# Recognizing a mixed surface on sperm-specific class P protein 34

A surface that interleaves charged, polar and nonpolar groups poses a chemical problem: a binder must cover the nonpolar parts without stranding the others away from water. This site on sperm-specific class P protein 34, from Rhabditida, combined strands bearing lysine, glutamate and aliphatic side chains with a glutamine-containing loop and a small helical patch of alanine and proline. The binder was an antibody Fv.

Target sequence: MINVDPPTGNYPATGGNSTHNITSESDSRLAFKVKSSNNEHYRVRPVYGFVDAKGKSKLDINRLPGPPKEDKIVIQYAEVPAEETDPMAPFKAGAQQGEIIVKLIAA

Starting heavy and light variable domains: VH: EVQLQQSGPELVKPGASVKVSCKASGYRLTVLNIYWVKQNHGESLEWIAYIKSGNGEAFYNQKFQGKATVTLDKSSSTAFMHLNSLTSEDSAVYYCARFTFDGSFWGQGTLVTVSA VL: QAVVTQESALTTSPGETVTLTCRSSTGALATDYYPNWVQEKPDHLFSGLIGVLNERMPGVPARFSGSLTGDKAVLTITGAQTEDEAIYFCALYTDSFAVFGGGTKLTVL

Folding the sequences together gives this model.
Amino acid sequence: MINVDPPTGNYPATGGNSTHNITSESDSRLAFKVKSSNNEHYRVRPVYGFVDAKGKSKLDINRLPGPPKEDKIVIQYAEVPAEETDPMAPFKAGAQQGEIIVKLIAA
Amino acid sequence: EVQLQQSGPELVKPGASVKVSCKASGYRLTVLNIYWVKQNHGESLEWIAYIKSGNGEAFYNQKFQGKATVTLDKSSSTAFMHLNSLTSEDSAVYYCARFTFDGSFWGQGTLVTVSA
Amino acid sequence: QAVVTQESALTTSPGETVTLTCRSSTGALATDYYPNWVQEKPDHLFSGLIGVLNERMPGVPARFSGSLTGDKAVLTITGAQTEDEAIYFCALYTDSFAVFGGGTKLTVL
């Protein structure tokens, strides 16, 4: 189980940035994958990563210029073995365990 | 690719209990959130229960509270659904499934037949 | 207690475009739920087709596409094939429950 703070991204339609903390309540190390409903106007970094058990990881979101719109990102997560070095591996296998949405609002 | 493999068909008498298993495989640490679904003879689908892999928290359709109990065994990557006090109305195919933002993944189904 | 409504049956012909719809009785399908499309082929063979972001699952032919507006999810089959004859379910899930439409039986003649 993960949480994201702040839980929404707010931007000028002309562009902007936000930084979010992904925090884990899991006793296991997690891999995560970030998907966007609007890849034309948003860039995320990182797209794949890890978060340590009970730890946090940063997610940066950049809004490119475009028309005002509501969009979303989905952060998928999976428990991984301690020795896993590839954050893409569980998602290539379809082993995601949960998901959370972050609303993206450009006005 | 993660797959869900369910236990085989069950033929039981009224009043008996059955335990359906759902084993996940395809990644080393495969403990998944599992939805349990009943397919009625009219082909409609009915959600029974949902169990979270992280904390084992279970949620039940009120219609199935007292009828169904769901559990997880993390060491074997297996989810279980126990159905008690079976009647002919419980005769159905039961599925375990995962619902993700990418789509759904389904077990092959377990036929439960309750016959005197 | 959402009720999910789908057409009970549709008939099409090979090569035609057909649309299947899914609505929630609460009206706010896209905001309250995670809609998902599922195909049932004969002998109770269930396969996921389209996920919440209207992306096809691996192996799903390009003729299948999904769209989502406020209270309506749509599955479109562009150029239907005879093997597309199946029952199509709309599934709405959350982090605590799921609810299913009654299914649309698609016949391809």

All structures were computed, and every effect on binding is a prediction drawn from them, not a measurement. Each round was compared with the parent, the best design up to that point. Numbering runs sequentially along each chain. Binder residues are marked heavy or light; all others belong to the target.

## Round 1

Heavy L29Y + V31Y was examined for binding, and the prediction was a large loss relative to the parent. In the first heavy loop (CDR-H1), heavy Leu29 had rested against target Glu79, and heavy Val31 had made a backbone hydrogen bond to Gln97. Two added rings may have crowded this loop, but the variant had no reliable pose in which to check.

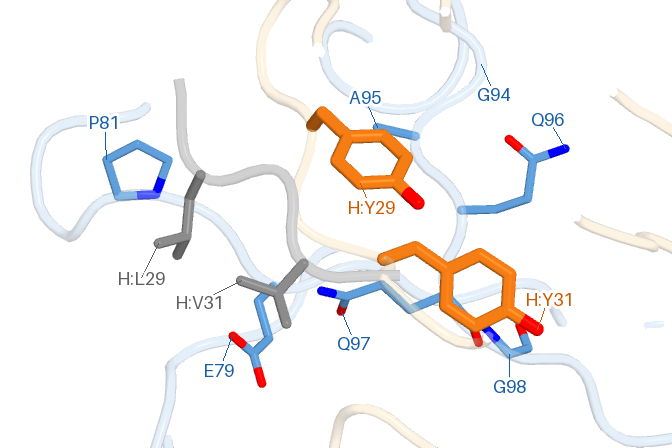
Heavy L29Y + V31Y is overlaid on the parent's pose near target Glu79 and Gln97, with old side chains gray, new ones orange and target residues blue. The close-ups each come from a single predicted structure, whose polar contacts are dashed; the text follows the consensus of the predictions, so the two can differ.

## Round 2

The binder carrying heavy G26S + L29V + R98L + light E55G was predicted to fall far short of the parent. Heavy Arg98 had hydrogen-bonded to the backbone of target Gly94 and Gln96, and light Glu55 had paired with Lys35. Neither leucine nor glycine can supply those side-chain interactions, a plausible cost, although the variant's placement was uncertain.

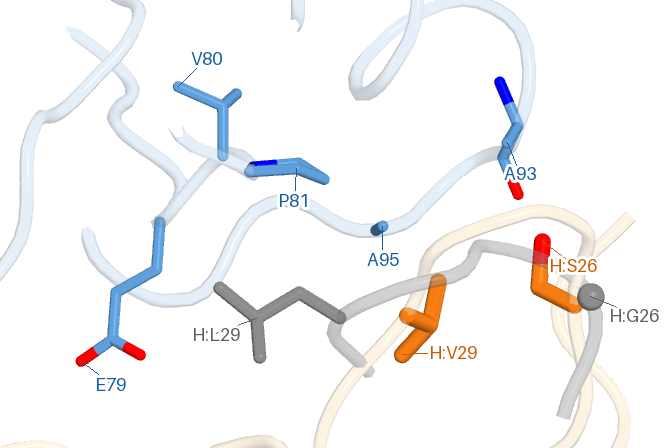
Heavy G26S + L29V is overlaid on the parent's pose near target Glu79, Pro81 and Ala93.

## Round 3

In silico, heavy R28K + L29F + R98T + light Y34F lowered affinity sharply. Heavy Arg28 had formed a salt bridge with target Glu83, and light Tyr34 had lain against Ile101. Their replacements were conservative, whereas threonine at heavy 98 was probably too short to reach the target backbone. No dependable pose emerged to test that inference.

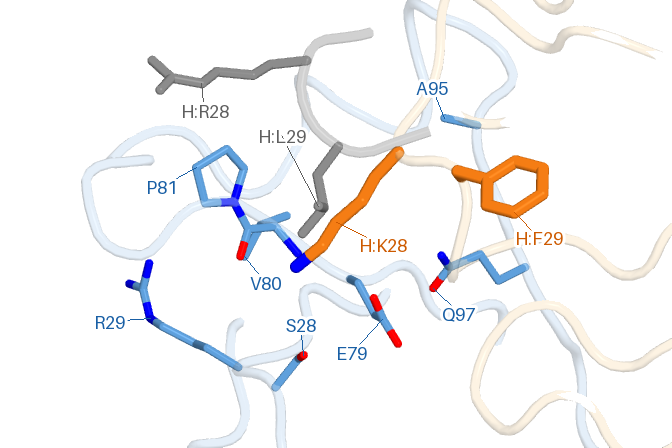
Heavy R28K + L29F is overlaid on the parent's pose near target Glu79, Val80 and Pro81.

## Round 4

The expectation for heavy L29F + T100N + light S96Y was weaker binding. Heavy Thr100, in CDR-H3, had both touched and hydrogen-bonded to target Gln96, while light Ser96 had made no lasting contact. Asparagine retains polarity but lacks threonine's branched shape. With the complex poorly defined, the loss could not be assigned.

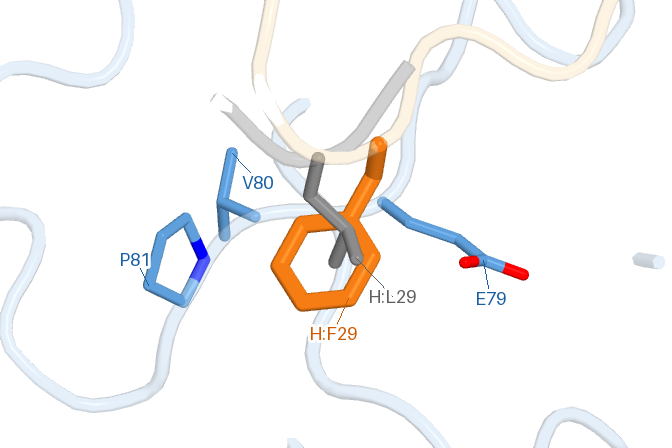
Heavy L29F is shown near target Glu79, Val80 and Pro81.

## Round 5

What heavy Y27H + S53T + F101Y + light L53F did to predicted binding was to reduce it greatly. Heavy Tyr27 had covered the target's helical patch of Ala89, Pro90 and Ala93, while heavy Phe101 and light Leu53 had both met Val74. Shrinking one ring and enlarging the groups around Val74 may have disturbed both regions, though the model gave no firm arrangement.

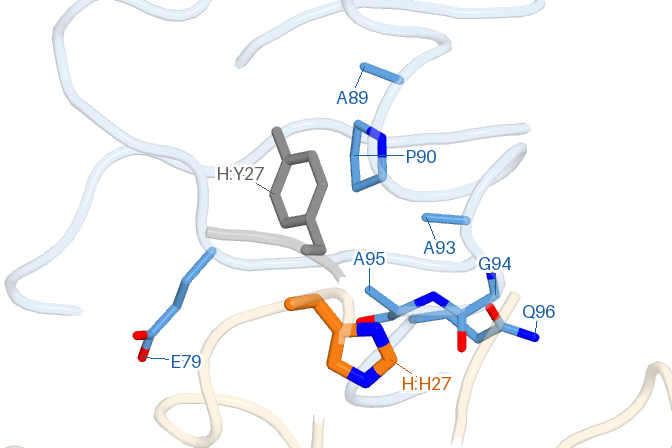
Heavy Y27H is overlaid on the parent's pose near target Ala89, Pro90 and Ala93.

## Round 6

Carrying heavy T100R + D102Y, the binder formed a much weaker predicted interaction than the parent. Heavy Asp102 had paired with target Lys35 and hydrogen-bonded to Gln76 and Gln96. Removing that carboxylate while adding a nearby arginine probably suited the lysine poorly. The variant could not be placed with confidence.

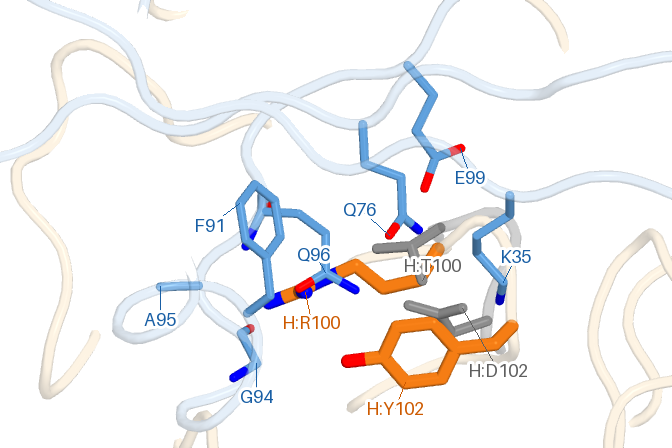
Heavy T100R + D102Y is overlaid on the parent's pose near target Lys35, Gln76 and Gln96.

## Round 7

When heavy Y27V + R28K + light Y34F + Y93W was examined, the computed result was a large loss. Valine could hardly cover the helical patch as heavy Tyr27 had, or reproduce its hydrogen bond to target Glu84. Light Tyr93 had only grazed Glu99. Without a trustworthy pose, no single mutation could be blamed.

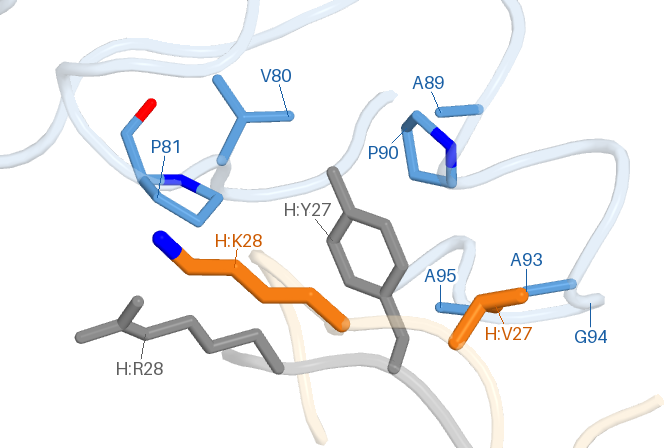
Heavy Y27V + R28K is overlaid on the parent's pose near target Pro81, Pro90 and Ala93.

## Round 8

The design bearing heavy G26S + L32F + light Y93F underperformed the parent by a wide predicted margin. None of these positions had made substantial contact, although heavy Leu32 had brushed target Ala95, Gln96 and Gln97. The variant's placement was unresolved, and the contacts did not explain the loss.

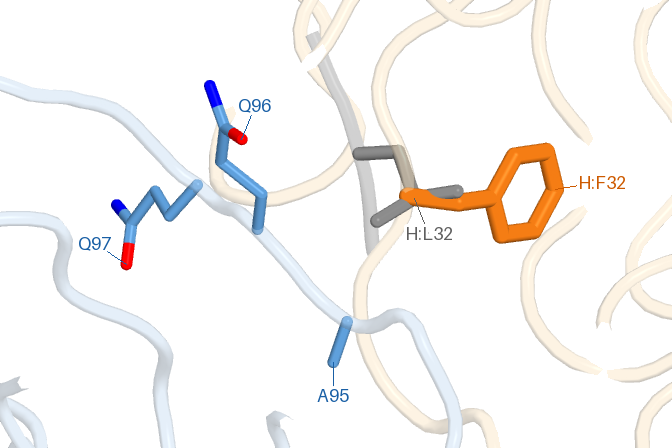
Heavy L32F is shown near target Ala95, Gln96 and Gln97.

## Round 9

In silico, heavy Y27N + L29F left affinity about the same, and the parent was retained. Heavy Asn27 kept to target Ala93, hydrogen-bonding to its backbone, while heavy Phe29 took over contact with Ala89, Pro90 and Ala95. Heavy Arg28 gained a salt bridge to Glu84, and heavy Val2 lost some packing. The patch apparently accepted a ring from either position.

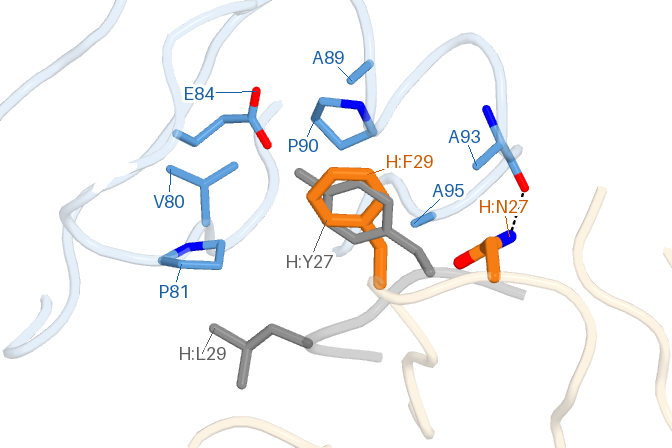
Heavy Y27N + L29F is shown near target Ala89, Pro90, Ala93 and Ala95.

## Round 10

Heavy L32A + F101I was expected to weaken binding severely. Heavy Phe101 had lain across target Val74, Glu99 and Ile101, with a backbone hydrogen bond to Glu99. Isoleucine kept the nonpolar character but changed the shape, while alanine removed bulk from CDR-H1. Either could have mattered, and no credible pose distinguished them.

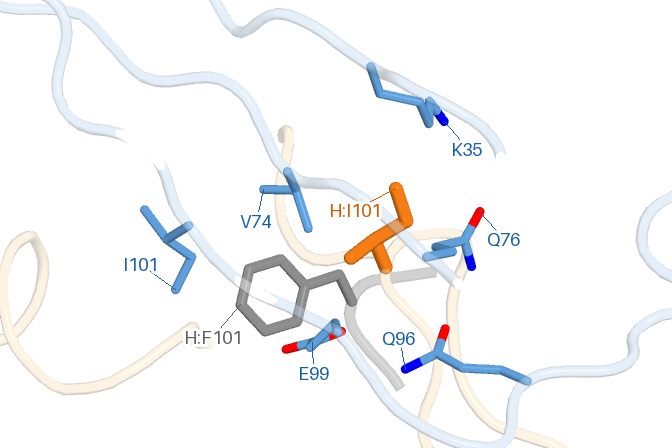
Heavy F101I is shown near target Val74, Glu99 and Ile101.

## Round 11

The predicted effect of heavy F101T + light A30L was to improve binding, and this variant became the parent. Heavy Thr101 gave up target Ile101 but kept Val74 and the backbone bond to Glu99, adding hydrogen bonds to Lys35, Gln76 and Glu99. A compact side chain bearing both methyl and hydroxyl groups seemed to suit this mixed surface. Light Leu30 made no steady contact at this stage, although its contribution was not tested separately.

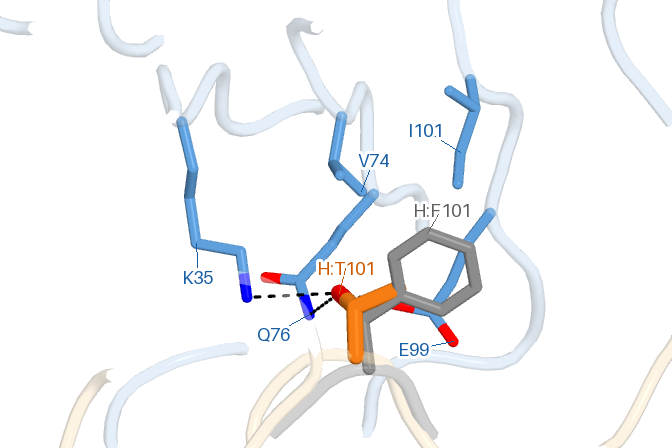
Heavy F101T is shown near target Lys35, Val74, Gln76 and Glu99.

## Round 12

With heavy Y27V + T100H + light V52E, the modelled interaction was far weaker than the parent's. Heavy Tyr27 had still covered the helical patch, whereas heavy Thr100 and light Val52 had made little or no contact. As in round 7, valine removed the ring with no replacement at heavy 29, a possible cause that the ill-defined complex could not confirm.

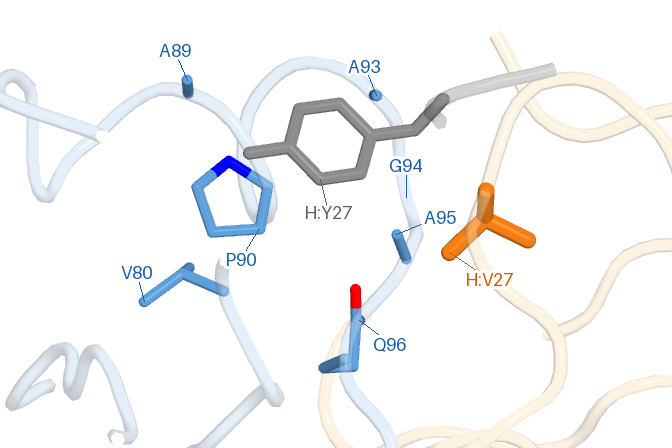
Heavy Y27V is overlaid on the parent's pose near target Ala89, Pro90 and Ala93.

## Round 13

Heavy L29Y + L32G + T100I + D102E was examined next, and the prediction was a gain, making it the new parent. Heavy Leu29 had by then lost steady contact; its tyrosine replacement covered target Val80, Ala89, Pro90, Ala93 and Ala95 and hydrogen-bonded to Glu84. Heavy Ile100 settled against Gln96, and heavy Glu102 kept the bonds to Lys35 and Gln76. Heavy Thr30 and Ser53 gained contacts as heavy Val2 lost its own.

L29Y had also been part of the loss in round 1, so context evidently mattered. Glycine at heavy 32 may have helped the loop accommodate the ring.

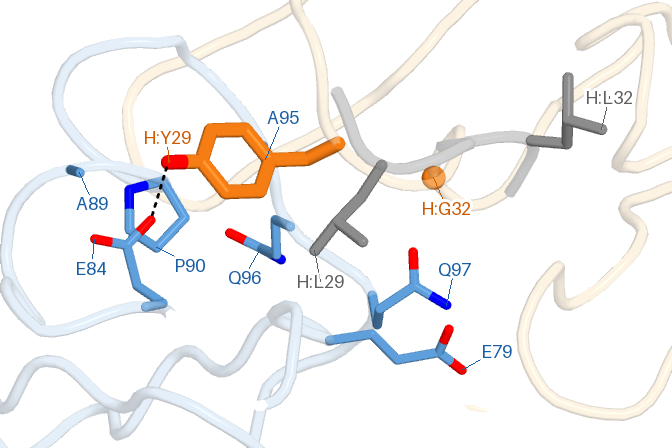
Heavy L29Y + L32G is shown near target Glu84, Ala89, Pro90 and Gln97.

## Round 14

The binder carrying heavy G54L + light Y34M was predicted to outperform the parent and replaced it. In CDR-H2, where glycine had scarcely reached the target, heavy Leu54 lay against Leu30, Tyr77, Glu79 and Gln97. Light Met34 still contacted Glu99 and Ile101 but lacked tyrosine's hydrogen bonds to their backbone. The newly buried surface around the leucine was the likelier source of the gain.

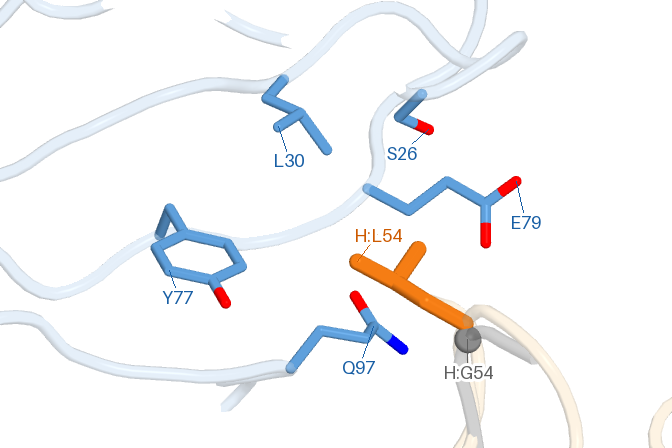
Heavy G54L is shown near target Leu30, Tyr77, Glu79 and Gln97.

## Round 15

In silico, heavy V31T + L54F reduced affinity greatly. Heavy Phe54 left the leucine's site and lay against target Met1, suggesting that the ring did not fit. Heavy residues 30 and 31 lost their backbone bonds to Gln97, which pointed to a shifted loop. Hydrogen bonds to Glu79 and Glu99 also disappeared, and a new salt bridge from heavy Glu102 to Lys33 evidently did not compensate.

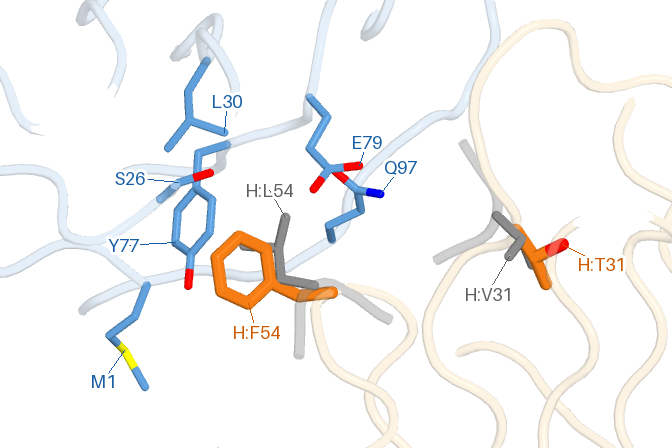
Heavy V31T + L54F is shown near target Met1, Leu30, Tyr77 and Gln97.

## Round 16

The expectation for heavy Y27W + I100Y was much weaker binding. Heavy Tyr27 had rested on target Ala93 and Ala95, but tryptophan only skimmed Ala93 and Gly94. Heavy Tyr100 still met Gln96. Despite new polar contacts to Gln96 and Lys103, both backbone bonds from heavy residues 30 and 31 to Gln97 were lost, as was heavy Tyr29's contact with Val80. The added bulk may have displaced CDR-H1.

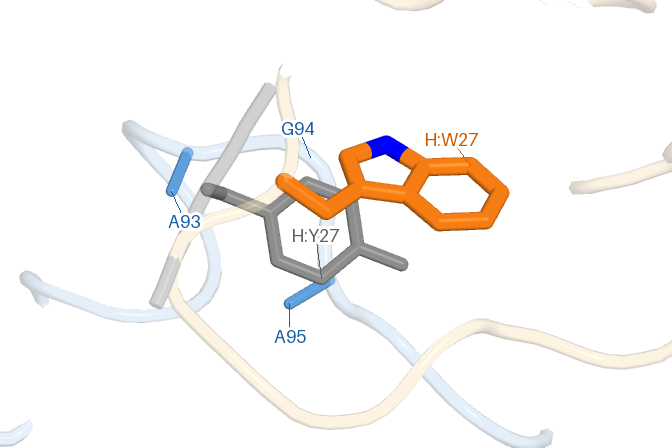
Heavy Y27W is shown near target Ala93, Gly94 and Ala95.

## Round 17

What heavy L54K + I100V + E102D + light L53F did to computed binding was to reduce it. Heavy Val100 and light Phe53 kept their predecessors' partners, and heavy Asp102 added a salt bridge to target Lys33. Heavy Lys54, however, abandoned the leucine's site for Met1, perhaps because burying a charge there was costly. Some contacts formed elsewhere, but heavy Lys74 lost its pairing with Glu79 and light Tyr93 its contact with Glu99.

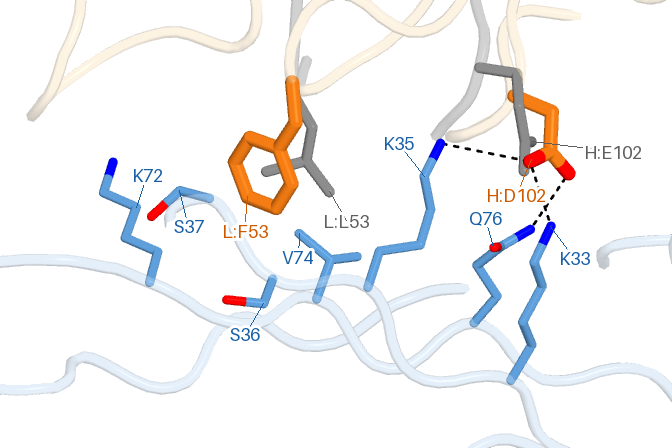
Heavy E102D + light L53F is shown near target Lys33, Lys35, Val74 and Gln76.

## Round 18

Carrying heavy K52R + N55E + light P35V, the binder formed a stronger predicted interaction than the parent and was kept. Heavy Arg52 hydrogen-bonded to target Tyr77, where lysine had made no steady contact. Heavy Glu55 bonded to the backbone of Met1, which asparagine had only brushed. Light Val35 lost proline's faint contact with Lys72. The longer polar groups flanking heavy Leu54 plausibly accounted for the gain, though neither was tested alone.

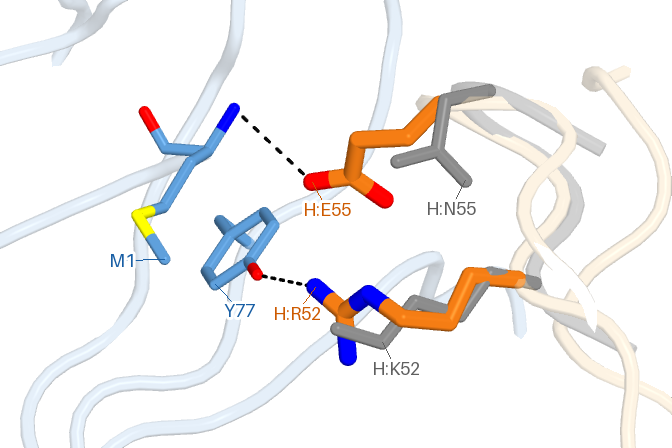
Heavy K52R + N55E is shown near target Met1 and Tyr77.

## The resulting design

The best design combined the mutations of rounds 11, 13, 14 and 18. It had a confidently modelled interface and was predicted to bind far better than the starting antibody.

Final sequences: VH: EVQLQQSGPELVKPGASVKVSCKASGYRYTVGNIYWVKQNHGESLEWIAYIRSLEGEAFYNQKFQGKATVTLDKSSSTAFMHLNSLTSEDSAVYYCARFITEGSFWGQGTLVTVSA VL: QAVVTQESALTTSPGETVTLTCRSSTGALLTDYMVNWVQEKPDHLFSGLIGVLNERMPGVPARFSGSLTGDKAVLTITGAQTEDEAIYFCALYTDSFAVFGGGTKLTVL

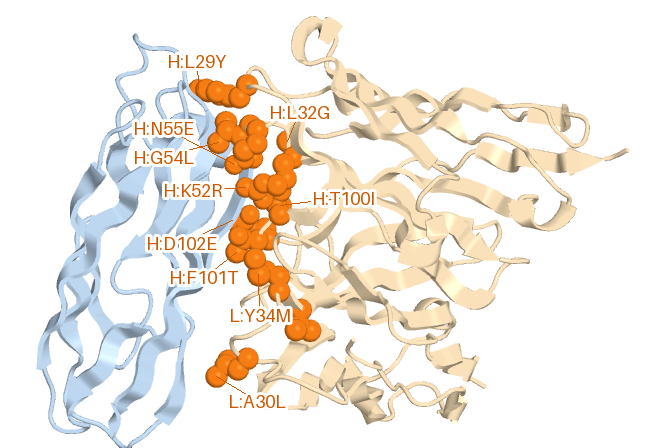
The final complex is shown with the target pale blue, the binder pale orange and side chains that differ from the start as orange spheres.

## What the target asked of a binder

The predictions favored an aromatic ring over the target's helical patch, supplied by heavy Tyr29 with heavy Tyr27 alongside. They favored leucine at heavy 54, against Leu30 and Tyr77, flanked by long hydrogen-bonding side chains at heavy 52 and 55. Between these regions, heavy residues 30, 31 and 33 held Gln97 through bonds involving the backbone, and heavy Arg98 bonded to the backbone of Gly94.

On the strands, the favored arrangement was a small hydroxyl-bearing residue at heavy 101 and carboxylates at heavy 102 and light 55 facing Lys35. Nonpolar side chains surrounded them: heavy Ile100 on Gln96, light Met34 on Ile101, light Leu53 on Val74 and light Leu30, in the final model, on Glu70 and Lys72.

Variants fared worse in the predictions when they removed the acids facing Lys35, replaced heavy Arg98, left the helical patch without a suitable ring, put phenylalanine or lysine at heavy 54, or lost the backbone bonds to Gln97. Because every round combined mutations, these preferences remain inferences about combinations.